Scientist: What surface does the binder cover on this Rrf2 family transcriptional regulator from Planctomycetota?

Colleague: A largely hydrophobic, mostly helical patch with charges around its rim, met by the binder's first and third helices. All structures and binding effects here, however plausible, are computed rather than measured.

Scientist: The target is: MISPHASARCLLPIARTNCSYADRPGQCDEKKEVIVKINQDFTMSVETVLFLKKRKNSDYLQASEIAKALNFSVGYLQKVIQMLSRQGIVECKRGRIGGVRVRAKVITLLDLWRATCGGLDYTDPVLDIMKRPLKAFADSMSKVVLYNRK

The starting binder is: GKKEFKKFLEELAEFFDMLIDEKKKGKIKDPEIRKRLDKLKKKFQKVAKSNSPKEIDILATMLRLAEISIRIVLRN

The two are predicted to dock like this:
Amino acid sequence: MISPHASARCLLPIARTNCSYADRPGQCDEKKEVIVKINQDFTMSVETVLFLKKRKNSDYLQASEIAKALNFSVGYLQKVIQMLSRQGIVECKRGRIGGVRVRAKVITLLDLWRATCGGLDYTDPVLDIMKRPLKAFADSMSKVVLYNRK
Amino acid sequence: GKKEFKKFLEELAEFFDMLIDEKKKGKIKDPEIRKRLDKLKKKFQKVAKSNSPKEIDILATMLRLAEISIRIVLRN
């Protein structure tokens, strides 16, 4: 049995990771908590991808190794790695020689935002007036390529 | 009101897009970028006073996301 506090987040489905924080902003405590964590989840995902890019080999790295190198909480990093795995950005392998590695061929800043922050799908009328500015911001994020394999 | 709220988001998006383009052209002047970011943070405070708590939370979230994104662009 794999503990959720180890590297289990890459190995376990996360069926209830959130009320979709893009669905109903501010309607539950989970959405409020998700909003507060946006900067940390997003930032950690960027640092993780850039760290994996620098290694340049296809070897899996344990989440604990990445967390140690980047000075992150292992448990928090595992949550973020699971978010990236669910979107196909990284892939996870069980076992002593397993861990995480990049799976996607191209990774943009927008990809990491969508994976960690859920994009910009709000249904609140206040968010309707934001729709075009948010789309413009997302378009700009899609221009920032963090990883490109051939 | 709502026009100032929308206008602020448009300015933030335009600033970020400009930063990306200038980074690609090698024309970034870090003191100018930091000055403009500080100006946007001050404008956020003014806009926040005239908007609902929900709108303030959205603006704060977008400003934090933009600030992080800018640091990533500048670091590379």

Is Asp57→Glu, in helix 3, good or bad for binding?

Colleague: Very bad, the predictions say. Asp57 has no steady target contact, yet one extra methylene leaves the binder without a reliable pose. The contacts don't explain why.

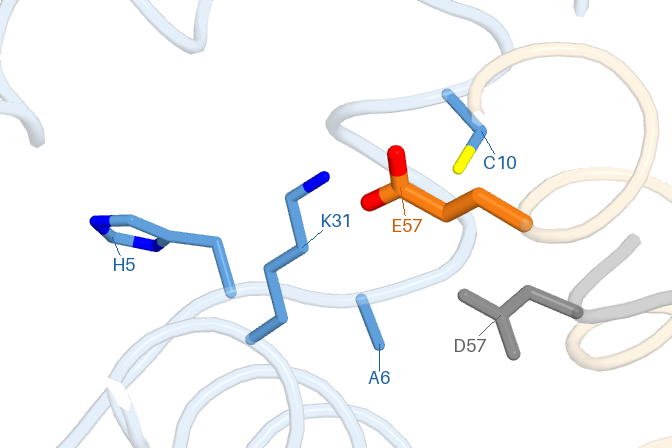
Asp57→Glu near target Cys10 and Lys31, with the old side chain gray, the new one orange and target residues blue. In every panel, a dashed line is a polar contact in that particular model; the description keeps to bonds found in a majority of the models.

Scientist: In what direction, if any, would Ile58→Leu move binding?

Colleague: Sharply downward, as modelled. Ile58, in helix 3, rests against target Leu127 and Met130; with leucine, no convincing complex emerges. Both are equally large and greasy, so branching probably matters.

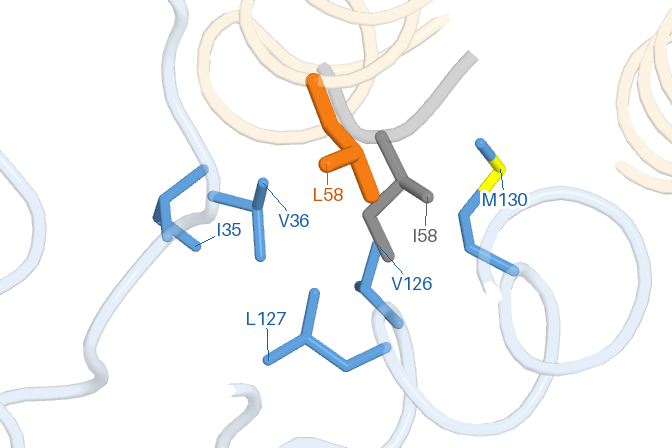
Ile58→Leu, with target Val126, Leu127 and Met130.

Scientist: Tell me plainly whether Arg75→Asn helps or harms.

Colleague: It harms predicted binding greatly. Arg75 forms a salt bridge from the end of helix 3 to target Glu47. Short, neutral asparagine cannot replace that pairing, which may be why the binder's placement becomes uncertain.

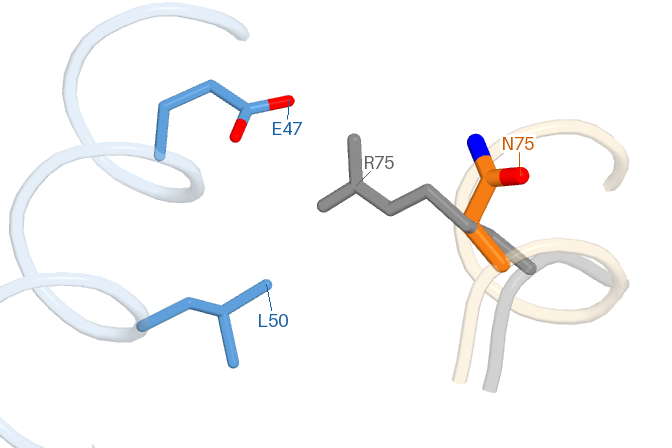
Arg75→Asn laid onto the earlier pose, with target Glu47 and Leu50.

Scientist: With Leu9→Tyr, is binding tightened or loosened?

Colleague: Much loosened, by the look of the prediction. Leu9, in helix 1, nestles against target Met130 and Pro133. Tyrosine yields no trustworthy pose, perhaps because its rigid ring and hydroxyl fit that nonpolar spot poorly.

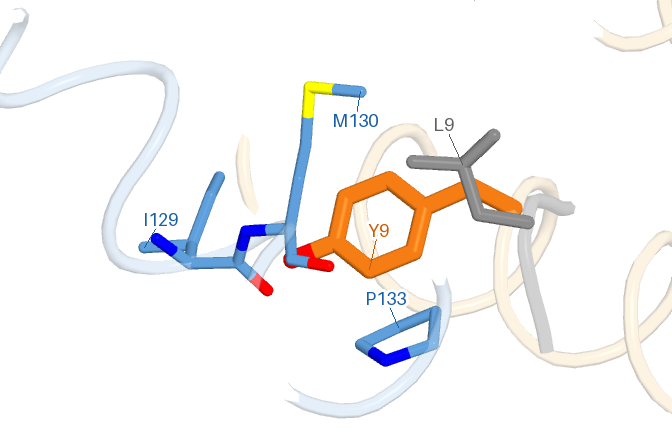
Leu9→Tyr laid onto the earlier pose, with target Met130 and Pro133.

Scientist: Up, down or flat for Val73→Leu?

Colleague: Down, in the prediction. Val73, late in helix 3, meets target Val144. With leucine the docking is doubtful, suggesting little room for a longer side chain.

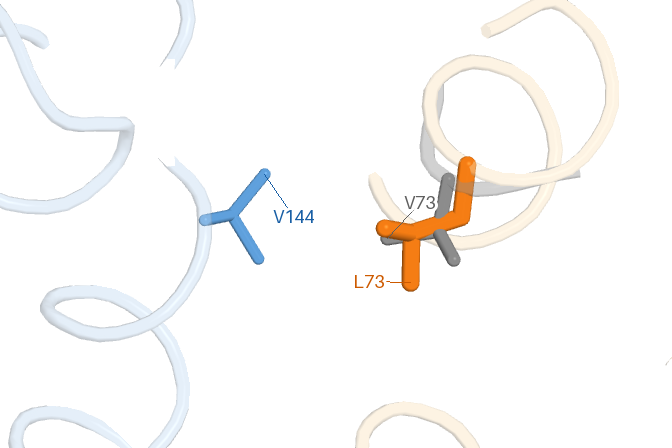
Val73→Leu laid onto the earlier pose, with target Val144.

Scientist: Suppose Asp21→Arg were introduced. What would happen?

Colleague: Probably little change in computed binding, so it isn't kept. Asp21, in helix 1, only grazes target Lys143, and arginine finds no lasting partner. This edge position seems to tolerate charge reversal.

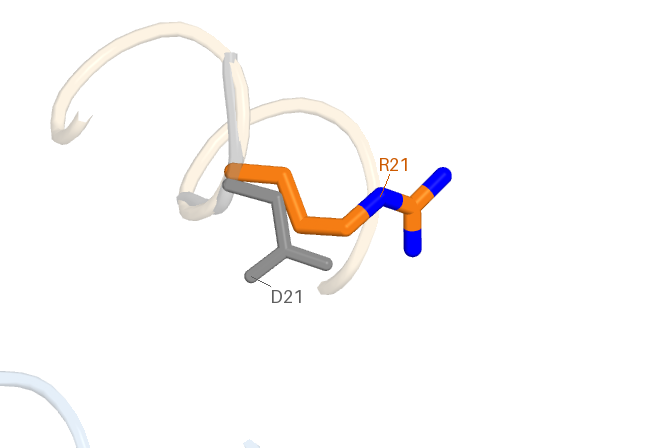
Asp21→Arg, with the old binder laid onto the new pose and no target residue close enough to draw.

Scientist: Is Ile20→Leu good or bad?

Colleague: Bad for predicted binding. Ile20, in helix 1, lies against target Ser140 and Val144, whereas the leucine design finds no dependable pose. Isoleucine's branch near the backbone may suit this spot better.

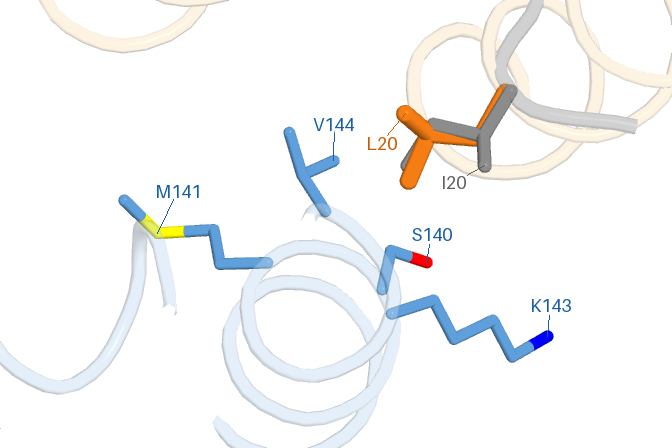
Ile20→Leu laid onto the earlier pose, with target Ser140 and Val144.

Scientist: Which way would Phe5→Val move binding?

Colleague: Strongly upward, as modelled, making this the best design so far. Phe5, early in helix 1, touches target Ile129 and Met130; valine keeps only Met130. The binder shifts, and its Leu65 gains target Met141. Losing the bulky ring may let the helices seat better.

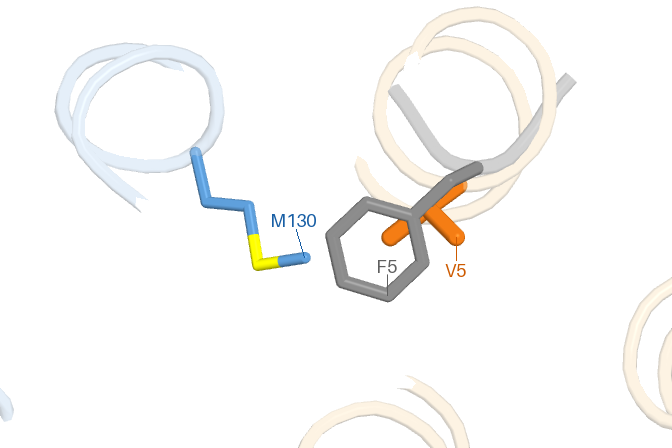
Phe5→Val, with the old binder laid onto the new pose and target Met130 shown.

Scientist: Keeping Val5, does Arg64→Glu help or harm?

Colleague: It harms predicted binding severely. Arg64, in helix 3, leans on target Asn39; with glutamate, no credible pose remains. No salt bridge is lost, so the cause could be shorter reach or the negative charge.

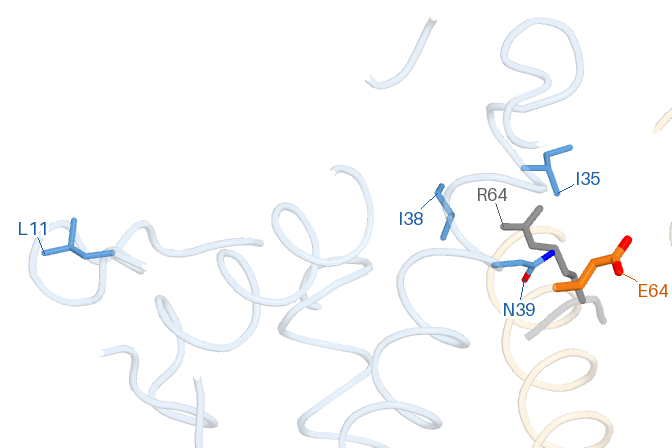
Arg64→Glu, with target Ile38 and Asn39.

Scientist: Does Ala66→Asn tighten or loosen binding?

Colleague: It tightens it, by the look of the model, and joins Val5 in the best design so far. Both side chains touch target Phe137 from helix 3. The pose shifts, bringing binder Lys54 and Ile58 onto target Ile35, and binder Thr61 onto target Ile38. The benefit may come from those loop contacts, since asparagine itself gains no new partner.

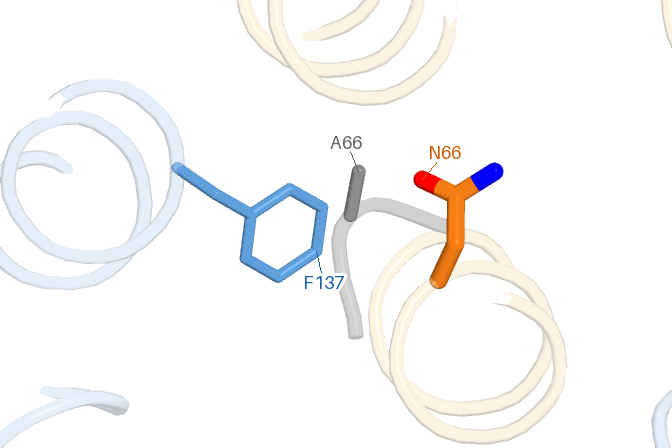
Ala66→Asn, with target Phe137.

Scientist: Up, down or flat for Asp57→Glu, now alongside Val5 and Asn66?

Colleague: Far down, computationally. Glutamate reaches target Lys32, where aspartate had no steady partner, but the binder moves. Among other changes, its Val5 trades target Met130 for Ile129, its Leu9 loses target Leu134, and its Lys54 loses target Ile35. The rearrangement seems to cost more than it brings.

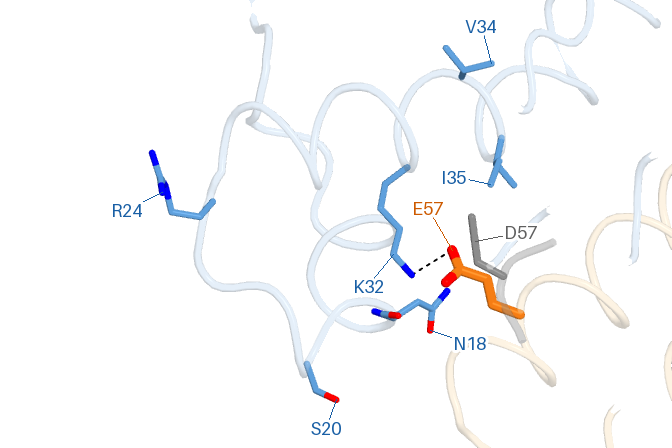
Asp57→Glu, with target Lys32, Val34 and Ile35.

Scientist: Suppose we introduce Asp57→Leu instead?

Colleague: Binding would probably weaken greatly, the prediction says. Leucine picks up target Lys31 and Ile35, but binder Lys54 and Ile58 lose Ile35, and binder Thr61 loses target Val36. Charged or greasy, a bulkier residue here appears to disturb how helix 3 sits.

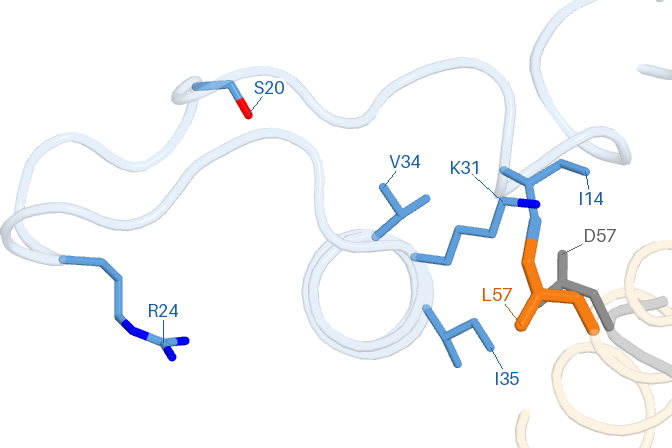
Asp57→Leu, with target Lys31, Val34 and Ile35.

Scientist: Good or bad: Ser69→Met?

Colleague: Very bad, as predicted. Ser69, in helix 3, just brushes target Leu109, Phe137 and Met141. Methionine presses against them all, which sounds attractive, but the pose changes: binder Val5, Leu9 and Lys54 lose target Met130, Leu134 and Ile35, respectively. It may act as a wedge.

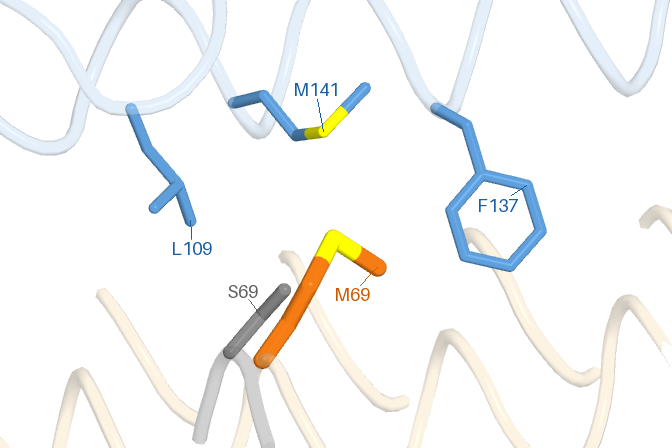
Ser69→Met, with target Leu109, Phe137 and Met141.

Scientist: Where would Lys54→Arg take binding?

Colleague: Downward, in the model. Lys54, early in helix 3, pairs with target Asp124 while lying against target Ile35 and Val126. Arginine keeps only the salt bridge, and binder Ile58 and Thr61 also lose loop contacts. Charge alone seems insufficient; lysine's slimmer shape may matter.

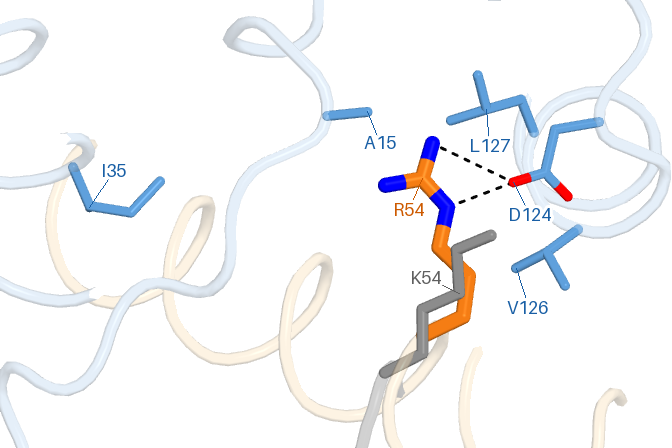
Lys54→Arg, with target Ile35, Asp124 and Val126.

Scientist: Does Leu65→Ile help or harm?

Colleague: It harms modelled binding greatly. Leu65, midway along helix 3, sits among target Ile38, Phe42, Trp113, Phe137 and Met141. Isoleucine retains only Trp113 and Phe137, and the shifted binder loses contacts with target Ile35. Leucine's more distant fork probably fills this pocket better.

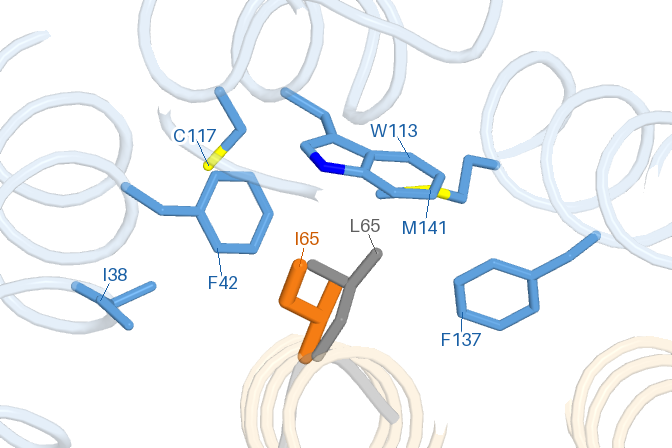
Leu65→Ile, with target Ile38, Phe42, Trp113, Phe137 and Met141.

Scientist: Tightened or loosened with Ala13→Ile?

Colleague: Much loosened, going by the prediction. Ala13, in helix 1, fits against target Ala136 and Phe137. Isoleucine adds target Pro133, but binder Leu9 and Glu10 lose target Leu134 and Pro133, respectively, and binder Asp17 loses its salt bridge to target Lys143. The bulk probably pushes the helix out of place.

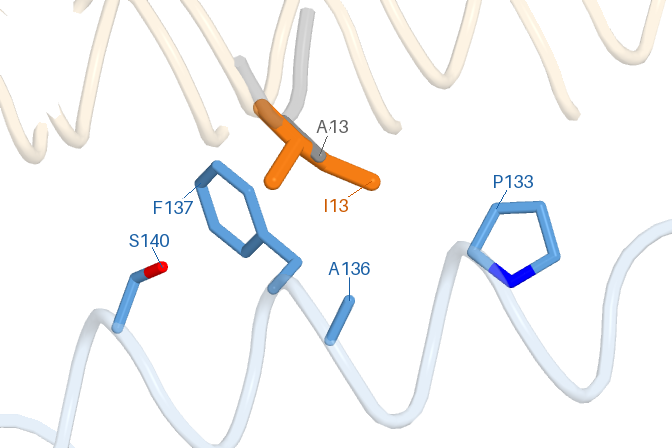
Ala13→Ile, with target Pro133, Ala136 and Phe137.

Scientist: Which design is best overall?

Colleague: The one carrying Phe5→Val and Ala66→Asn. It has a confidently modelled interface and is predicted to bind far better than the start.

Its sequence is: GKKEVKKFLEELAEFFDMLIDEKKKGKIKDPEIRKRLDKLKKKFQKVAKSNSPKEIDILATMLRLNEISIRIVLRN

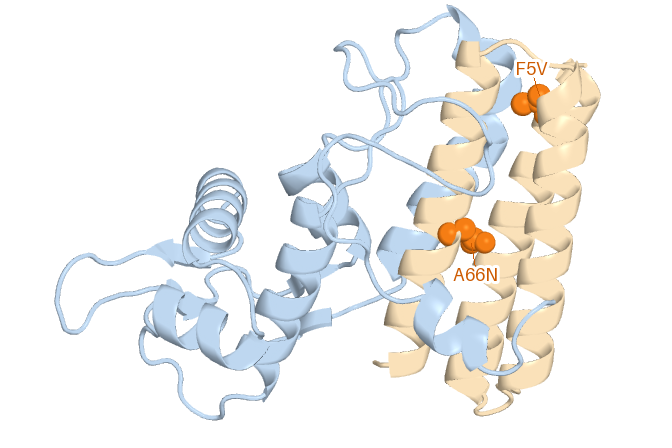
The final complex, with the target pale blue, the binder pale orange and the changed side chains as orange spheres.

Scientist: So what does this target want from a binder?

Colleague: The predictions favor a closely fitted hydrophobic core: binder Leu65 in the pocket lined by target Phe42, Trp113 and Phe137, binder Leu9 and Ile58 on target Met130, and binder Ile20 and Val73 on target Val144. Binder Phe16, Met62, Ile68 and Ile72 also supply nonpolar contacts, though their importance is untested.

On the binder, they prefer compact residues at Val5, Ala13, Asp57 and Ser69, and asparagine over alanine at 66. Around the rim, they favor keeping Arg64, along with Lys54 and Arg75 for their salt bridges to target Asp124 and Glu47.

They argue against swapping leucine and isoleucine casually, or adding bulk just to gain a contact. On this surface, a side chain that touches more can cost the binder its fit elsewhere.